Engineer: Which surface of the target, an acyl carrier protein from Actinomycetota, does this nanobody cover?

The target sequence: MSAAPMTPDQVLAVVQSAVATVLELDPDSVGRETRFRADLQADSLALVEIVEIVEETLAPLARSGFHIDDEDLDALTTVGEAVDYAVSRL

The starting nanobody: EVQLQASGGGFVQPGGSLRLSCAASGATFNTIAMGWFRQAPGKEREFVSAIISGGGTTHYYADSVKGRFTISRDNSKNTVYLQMNSLRAEDTATYYCAWAVAGRRRSASWYWGQGTQVTVSS

Predicted starting complex, target first:
């Protein structure tokens, strides 16, 4: 009884807000090509915090709950990769 | 810490229109999403529509309401609206507004209003 599948742009908006909140940035400065570590200087704690915000925001929008495996975080270099990962799990 | 007041429900004939409002108060400055869910008697709550704030403003609609419902916001009033056109009997439900607000801590919280009844019937 969940909503229609979210598009990548809709998920990107959530990720932008999460990044902006944790790192105190302007959300429109964060694009799909932005690298969490190299461009944003995010450390592992910041990445976990971003993930937690994304999970909590998306959970009621997903049919059966939404969870990001911490083991998968290391493979996500760019914001776009994180967006695509989240879309695939919705 | 966030309070939501939804209003604007009522009785309407099929094909009619209603506009719902949801005013928020409290600590809303880190709002990620704001929108509407609905629940008909004996059914599970379902998503209706949301505005998602990111680098810009993005709108999200359930397939069943696309083209008929329009979500909008008035930032000066901290209020979100749902314009419901071409209403059908299956739109009959209690409509709940909901806001996702992020803290600097490691999570977001969803806040829920009390709901407003929409009844579409001949």

Analyst: A mostly helical face. With each chain numbered sequentially, the binder's CDR2 lies along the target's Gln10 to Ser17, CDR3 covers Glu49 to Leu61, and the framework meets the N-terminal loop. All structures and binding changes here come from computation, not measurement.

Engineer: Would G103S with S107G hurt the binder's grip?

Analyst: No, the pair is predicted to improve it. Ser103 brushes the target's Thr21 and Ile53, where glycine had no steady contact, and Gly107 skims Glu52, Ile53 and Glu56. The binder's Arg106 leaves Glu49, but Arg104 gains Val22 and Ala108 makes a backbone hydrogen bond to Glu56. CDR3 may be settling differently, though neither mutation can be credited alone. Both enter the parent sequence.

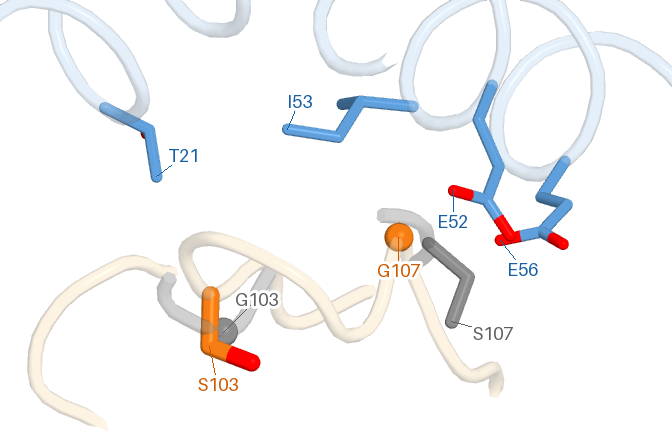
G103S and S107G near target Thr21, Glu52, Ile53 and Glu56, with old side chains gray, new ones orange and target residues blue. Throughout, dashed lines are the polar contacts of just the one model drawn; the text goes by what most predictions agree on, which may be fewer bonds.

Engineer: Is A100I harmful or helpful to the complex?

Analyst: Harmful, by prediction. Isoleucine presses against the target's Thr57, which alanine only grazed. Despite gains elsewhere, the binder's Ile32 loses Thr57, Phe47 loses Leu61 and Thr58 loses Gln10, so the bulk may displace its neighbors.

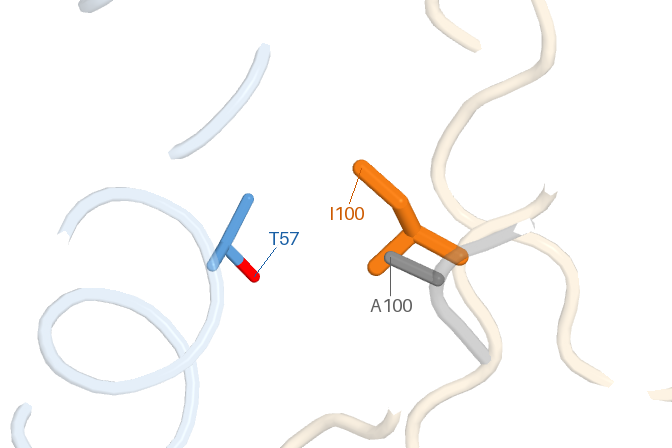
A100I beside target Thr57.

Engineer: Evaluate S103R: better binder, worse or equivalent?

Analyst: Equivalent, as modelled. Arginine keeps serine's faint contact with the target's Thr21, drops the one with Ile53 and finds no partner for its charge. Serine stays.

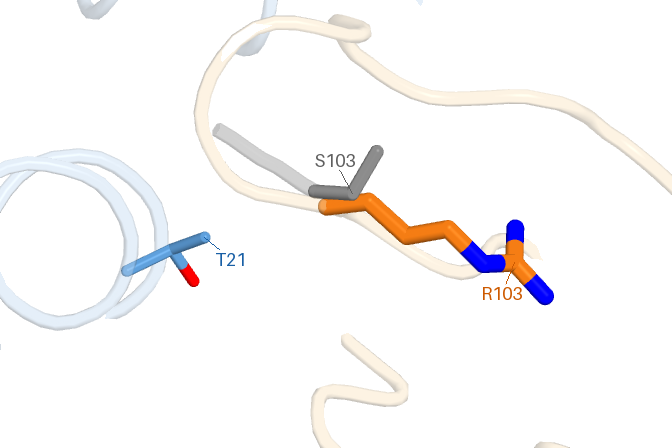
S103R beside target Thr21.

Engineer: Is R104G with W110I likely to gain or lose affinity?

Analyst: It is predicted to lose a great deal. Glycine gives up arginine's contact with the target's Val22 and its salt bridge to Glu24. Trp110 hydrogen-bonded to the backbone of Glu56 and Thr57 and lay against Thr57, Pro60 and Leu61. Isoleucine, with neither ring nor side-chain donor, keeps only Pro60. This variant alone cannot apportion the loss.

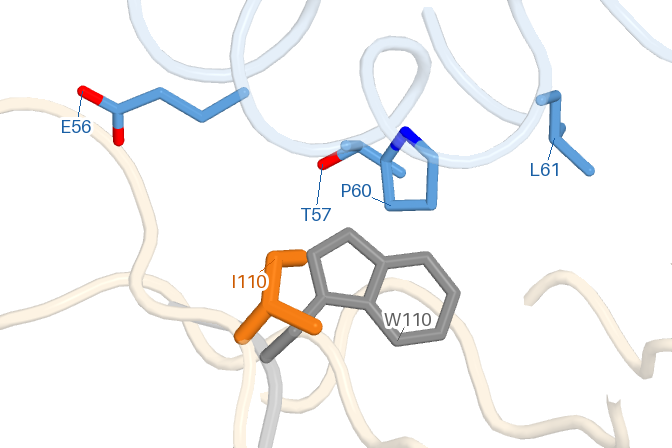
W110I with target Glu56, Thr57, Pro60 and Leu61.

Engineer: Would A108N hurt the grip?

Analyst: Yes, it is expected to weaken binding. Alanine rests on the target's Ile53 and makes a backbone hydrogen bond to Glu56, whereas asparagine merely grazes Glu56. A larger, polar group probably cannot sit as close to this helix.

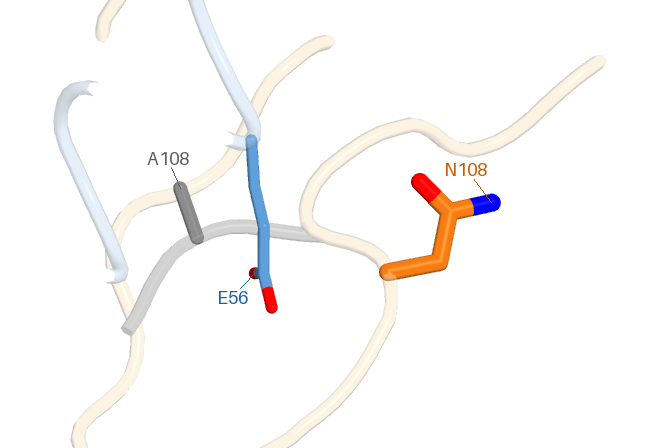
A108N near target Glu56, with the old binder overlaid on the new pose.

Engineer: Is T58V harmful or helpful?

Analyst: Helpful, the prediction says. Both side chains lie against the target's Gln10, and the binder's Ile52 now joins in. Replacing a hydroxyl with a methyl keeps the shape and may better suit the nonpolar stretch of glutamine's side chain. Val58 joins the parent sequence.

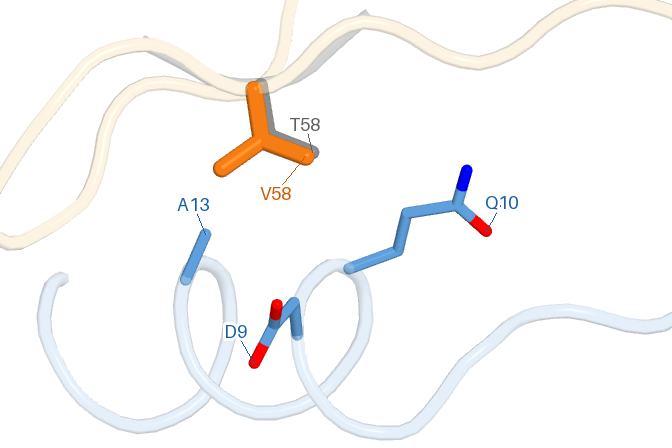
T58V with target Asp9, Gln10 and Ala13.

Engineer: How does R104S rate: better, worse or equivalent?

Analyst: Equivalent in the model. In this parent sequence, arginine leans on the target's Thr21 and Val22 and hydrogen-bonds to Val22's backbone. Serine only brushes those two and Glu49, so arginine's contacts seem to add little. Arginine stays.

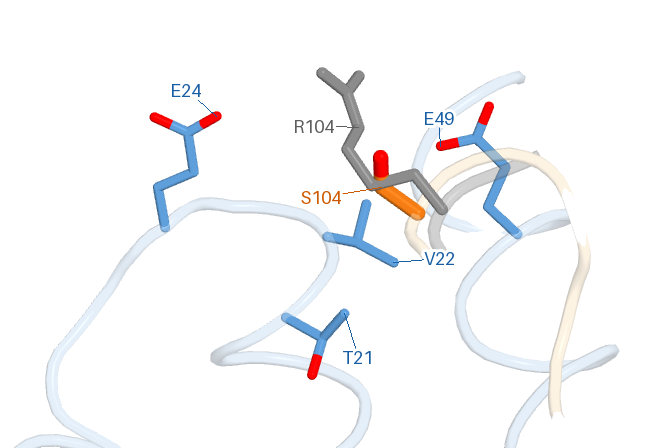
R104S with target Thr21, Val22, Glu24 and Glu49.

Engineer: Would S53T gain or lose affinity?

Analyst: Likely neither; predicted affinity holds. The hydrogen bond to the target's Ser17 uses the binder's backbone, which threonine supplies equally well. The parent sequence is unchanged.

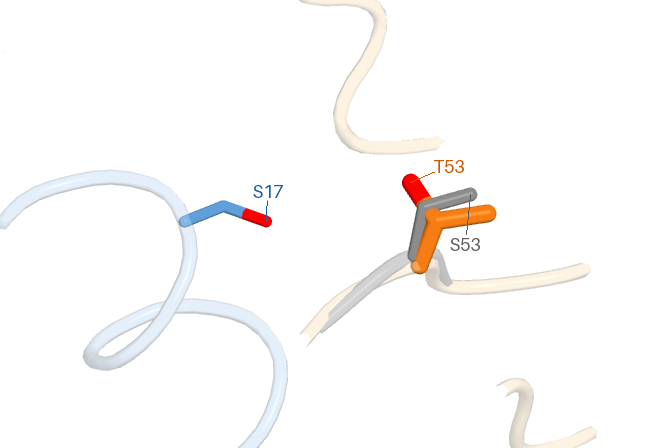
S53T beside target Ser17.

Engineer: Would A33V weaken the binder's hold?

Analyst: No, it is predicted to strengthen it. Alanine in this CDR1 position has no steady target contact, while valine just reaches Thr57. So light a touch hardly explains the gain, though valine might also brace the surrounding loops. It is carried forward.

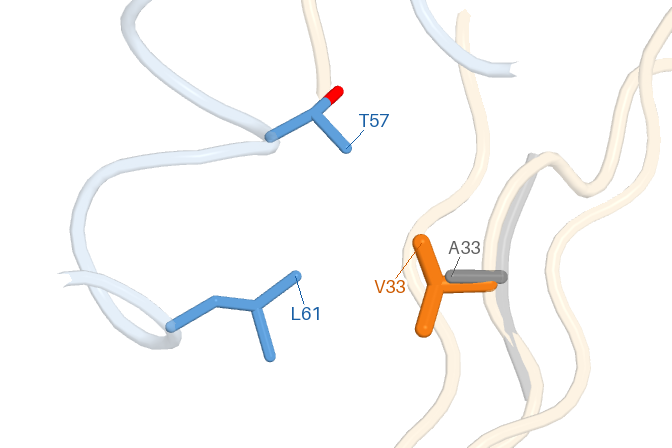
A33V with target Thr57 and Leu61.

Engineer: Does S53H harm or help?

Analyst: Neither; it is computed to be roughly neutral. The backbone hydrogen bond to the target's Ser17 survives again, and the ring adds no contact. Serine remains.

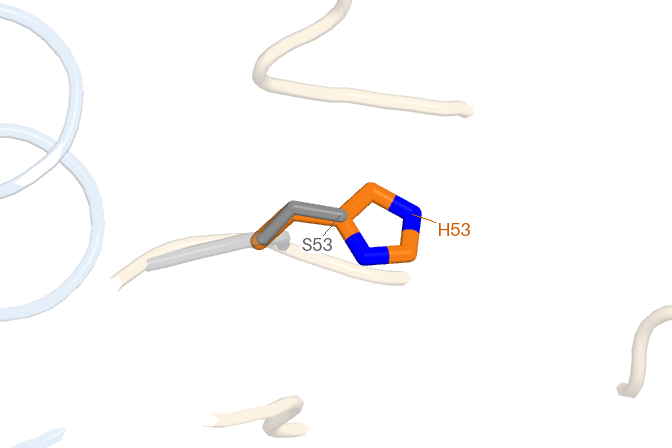
S53H, with no target residue close enough to be drawn.

Engineer: Is N30D a better, worse or equivalent binder?

Analyst: Equivalent, by prediction. Aspartate in CDR1 sits more firmly against the target's Thr21 than asparagine does, but its charge forms no salt bridge. It is not adopted.

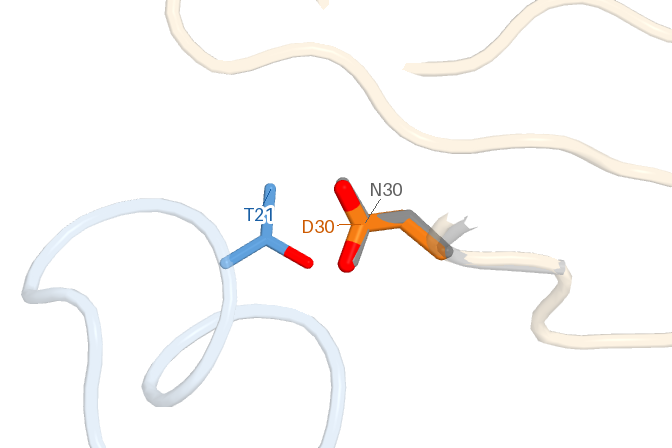
N30D beside target Thr21.

Engineer: Should I32V with G107Y gain or lose affinity?

Analyst: The model expects a loss. Valine keeps isoleucine's contacts with the target's Val14, Ser17 and Thr57, while tyrosine only skims Ile53 and Glu56. The binder's Arg106 gains a salt bridge to Glu49, but Arg104 comes off Val22 and Ala108 stops packing against Glu56. The ring may disturb CDR3, although its effect is not isolated.

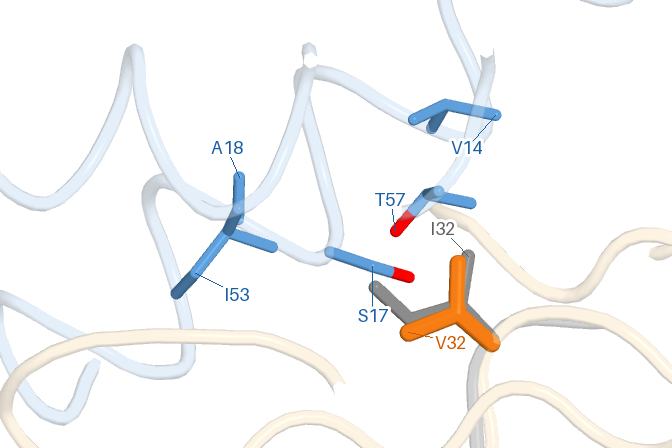
I32V with target Val14, Ser17, Ala18, Ile53 and Thr57.

Engineer: Would G55I with G107F hurt the grip?

Analyst: Yes, predicted binding falls sharply. Ile55 keeps glycine's backbone hydrogen bond to the target's Gln16 and adds packing against Gln16 and Asp28. Phe107 only grazes Ile53, and the same Arg104 and Ala108 contacts vanish as with tyrosine. That repetition casts suspicion on a ring at 107, without clearing Ile55.

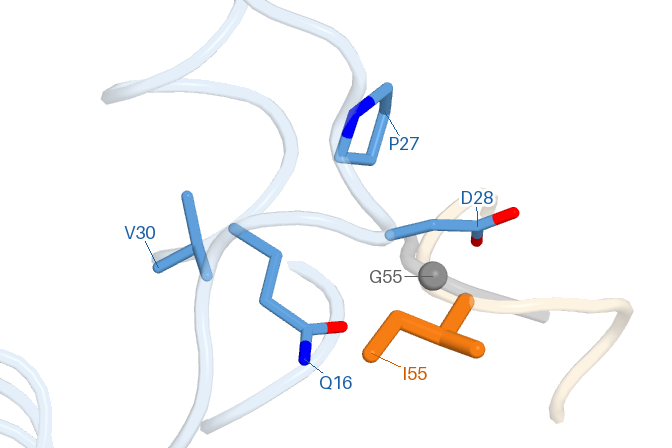
G55I with target Gln16, Pro27, Asp28 and Val30.

Engineer: Is R104G on its own harmful or helpful?

Analyst: Roughly neutral, as computed. Contact with the target's Val22 and the Glu24 salt bridge go, but the binder's Arg105 takes over Val22 and pairs with Glu49, perhaps compensating. This points to W110I as the main cause of the earlier large loss, though the parent sequence has since changed. Arg104 is kept.

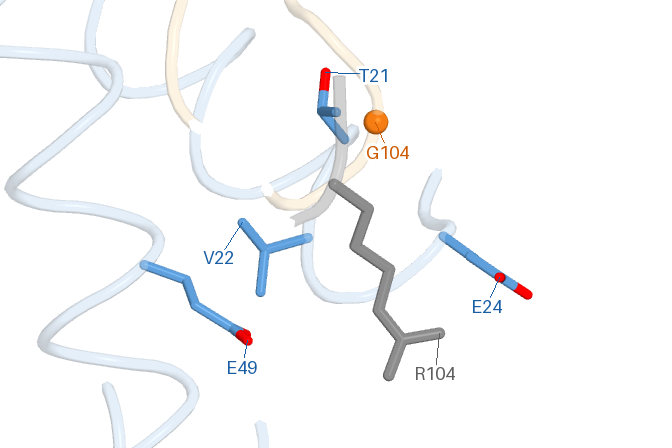
R104G with target Thr21, Val22, Glu24 and Glu49.

Engineer: Evaluate R104Y: better, worse or equivalent?

Analyst: Predicted to be equivalent. Tyrosine trades arginine's packing and salt bridge for faint contacts with the target's Thr21, Val22 and Glu49. The position appears tolerant of both size and charge, and the parent sequence stands.

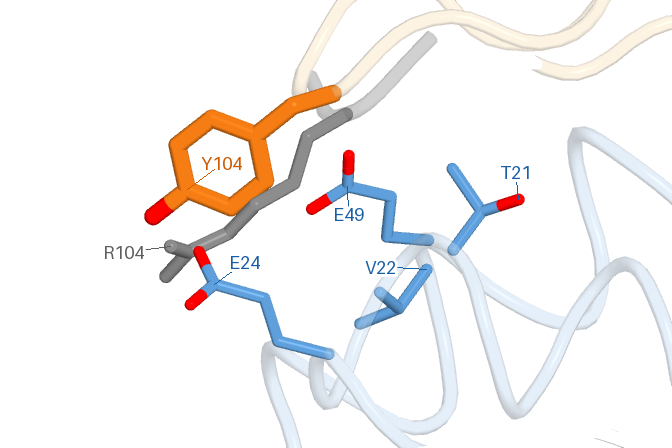
R104Y with target Thr21, Val22, Glu24 and Glu49.

Engineer: Is S103N likely to gain or lose affinity?

Analyst: Neither, according to the model. Asparagine brushes the target's Thr21 and Ile53 just as serine does, so serine is retained.

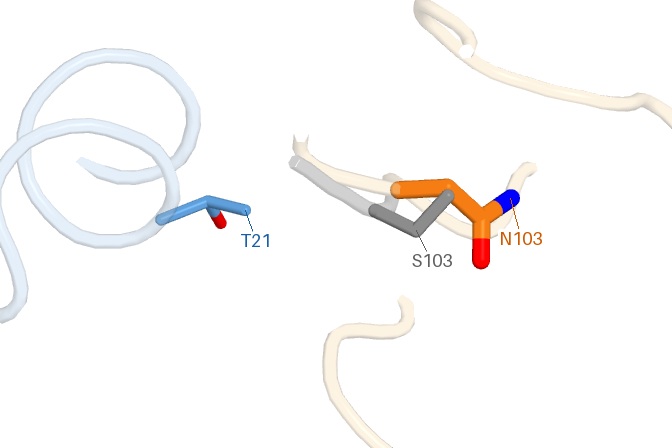
S103N beside target Thr21.

Engineer: Would H59L with A100L hurt the grip?

Analyst: Yes, predicted binding is far weaker. Leu59 exchanges histidine's backbone hydrogen bond to the target's Gln10 for packing against Met6, Gln10 and Val14, and Leu100 presses on Glu56 and Thr57, where alanine only grazed Thr57. The pose shifts, and the binder's Ile32 loses Val14, Ser17 and Thr57 while gaining Ile53. Crowding at 100 would echo A100I, but either mutation could contribute.

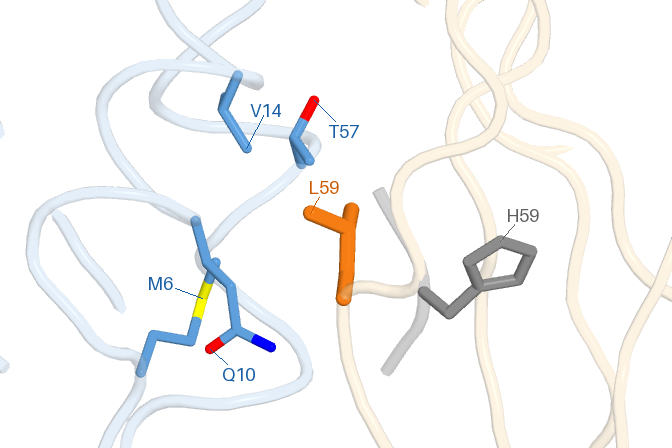
H59L with target Met6, Gln10, Val14 and Thr57, the old binder overlaid on the new pose.

Engineer: Which design comes out best overall?

Analyst: The one carrying A33V, T58V, G103S and S107G. It is predicted to bind far better than the start, with a confidently modelled interface.

Its sequence: EVQLQASGGGFVQPGGSLRLSCAASGATFNTIVMGWFRQAPGKEREFVSAIISGGGTVHYYADSVKGRFTISRDNSKNTVYLQMNSLRAEDTATYYCAWAVASRRRGASWYWGQGTQVTVSS

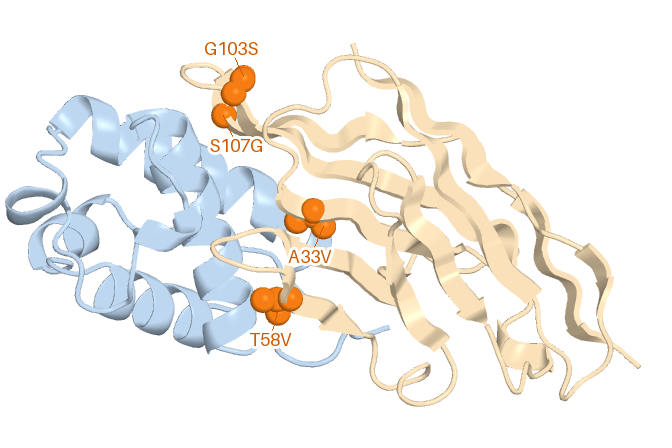
The final complex, target pale blue and binder pale orange, with side chains that differ from the start as orange spheres.

Engineer: So what does this target want from a binder?

Analyst: The predictions favor close, largely nonpolar packing secured by backbone hydrogen bonds. The binder's Trp110 offers a broad ring to the target's Thr57, Pro60 and Leu61 and a donor to Glu56's backbone. Ile32 covers Val14, Ser17 and Thr57, while Ile52 and Val58 meet Gln10. In the framework, Phe47 reaches Ala3 and Leu61, and Tyr60 holds Ala4, Met6 and Gln10. Positions 53, 55 and 59 bond through their backbones to Ser17, Gln16 and Gln10.

Valine is preferred at 33 and 58, alanine at 100 and 108, and probably glycine at 107. Positions 30, 53, 103 and 104 tolerate the substitutions tried without improving. The predictions argue against bulk at 100 and asparagine at 108 and, less directly, against rings at 107 or giving up Trp110.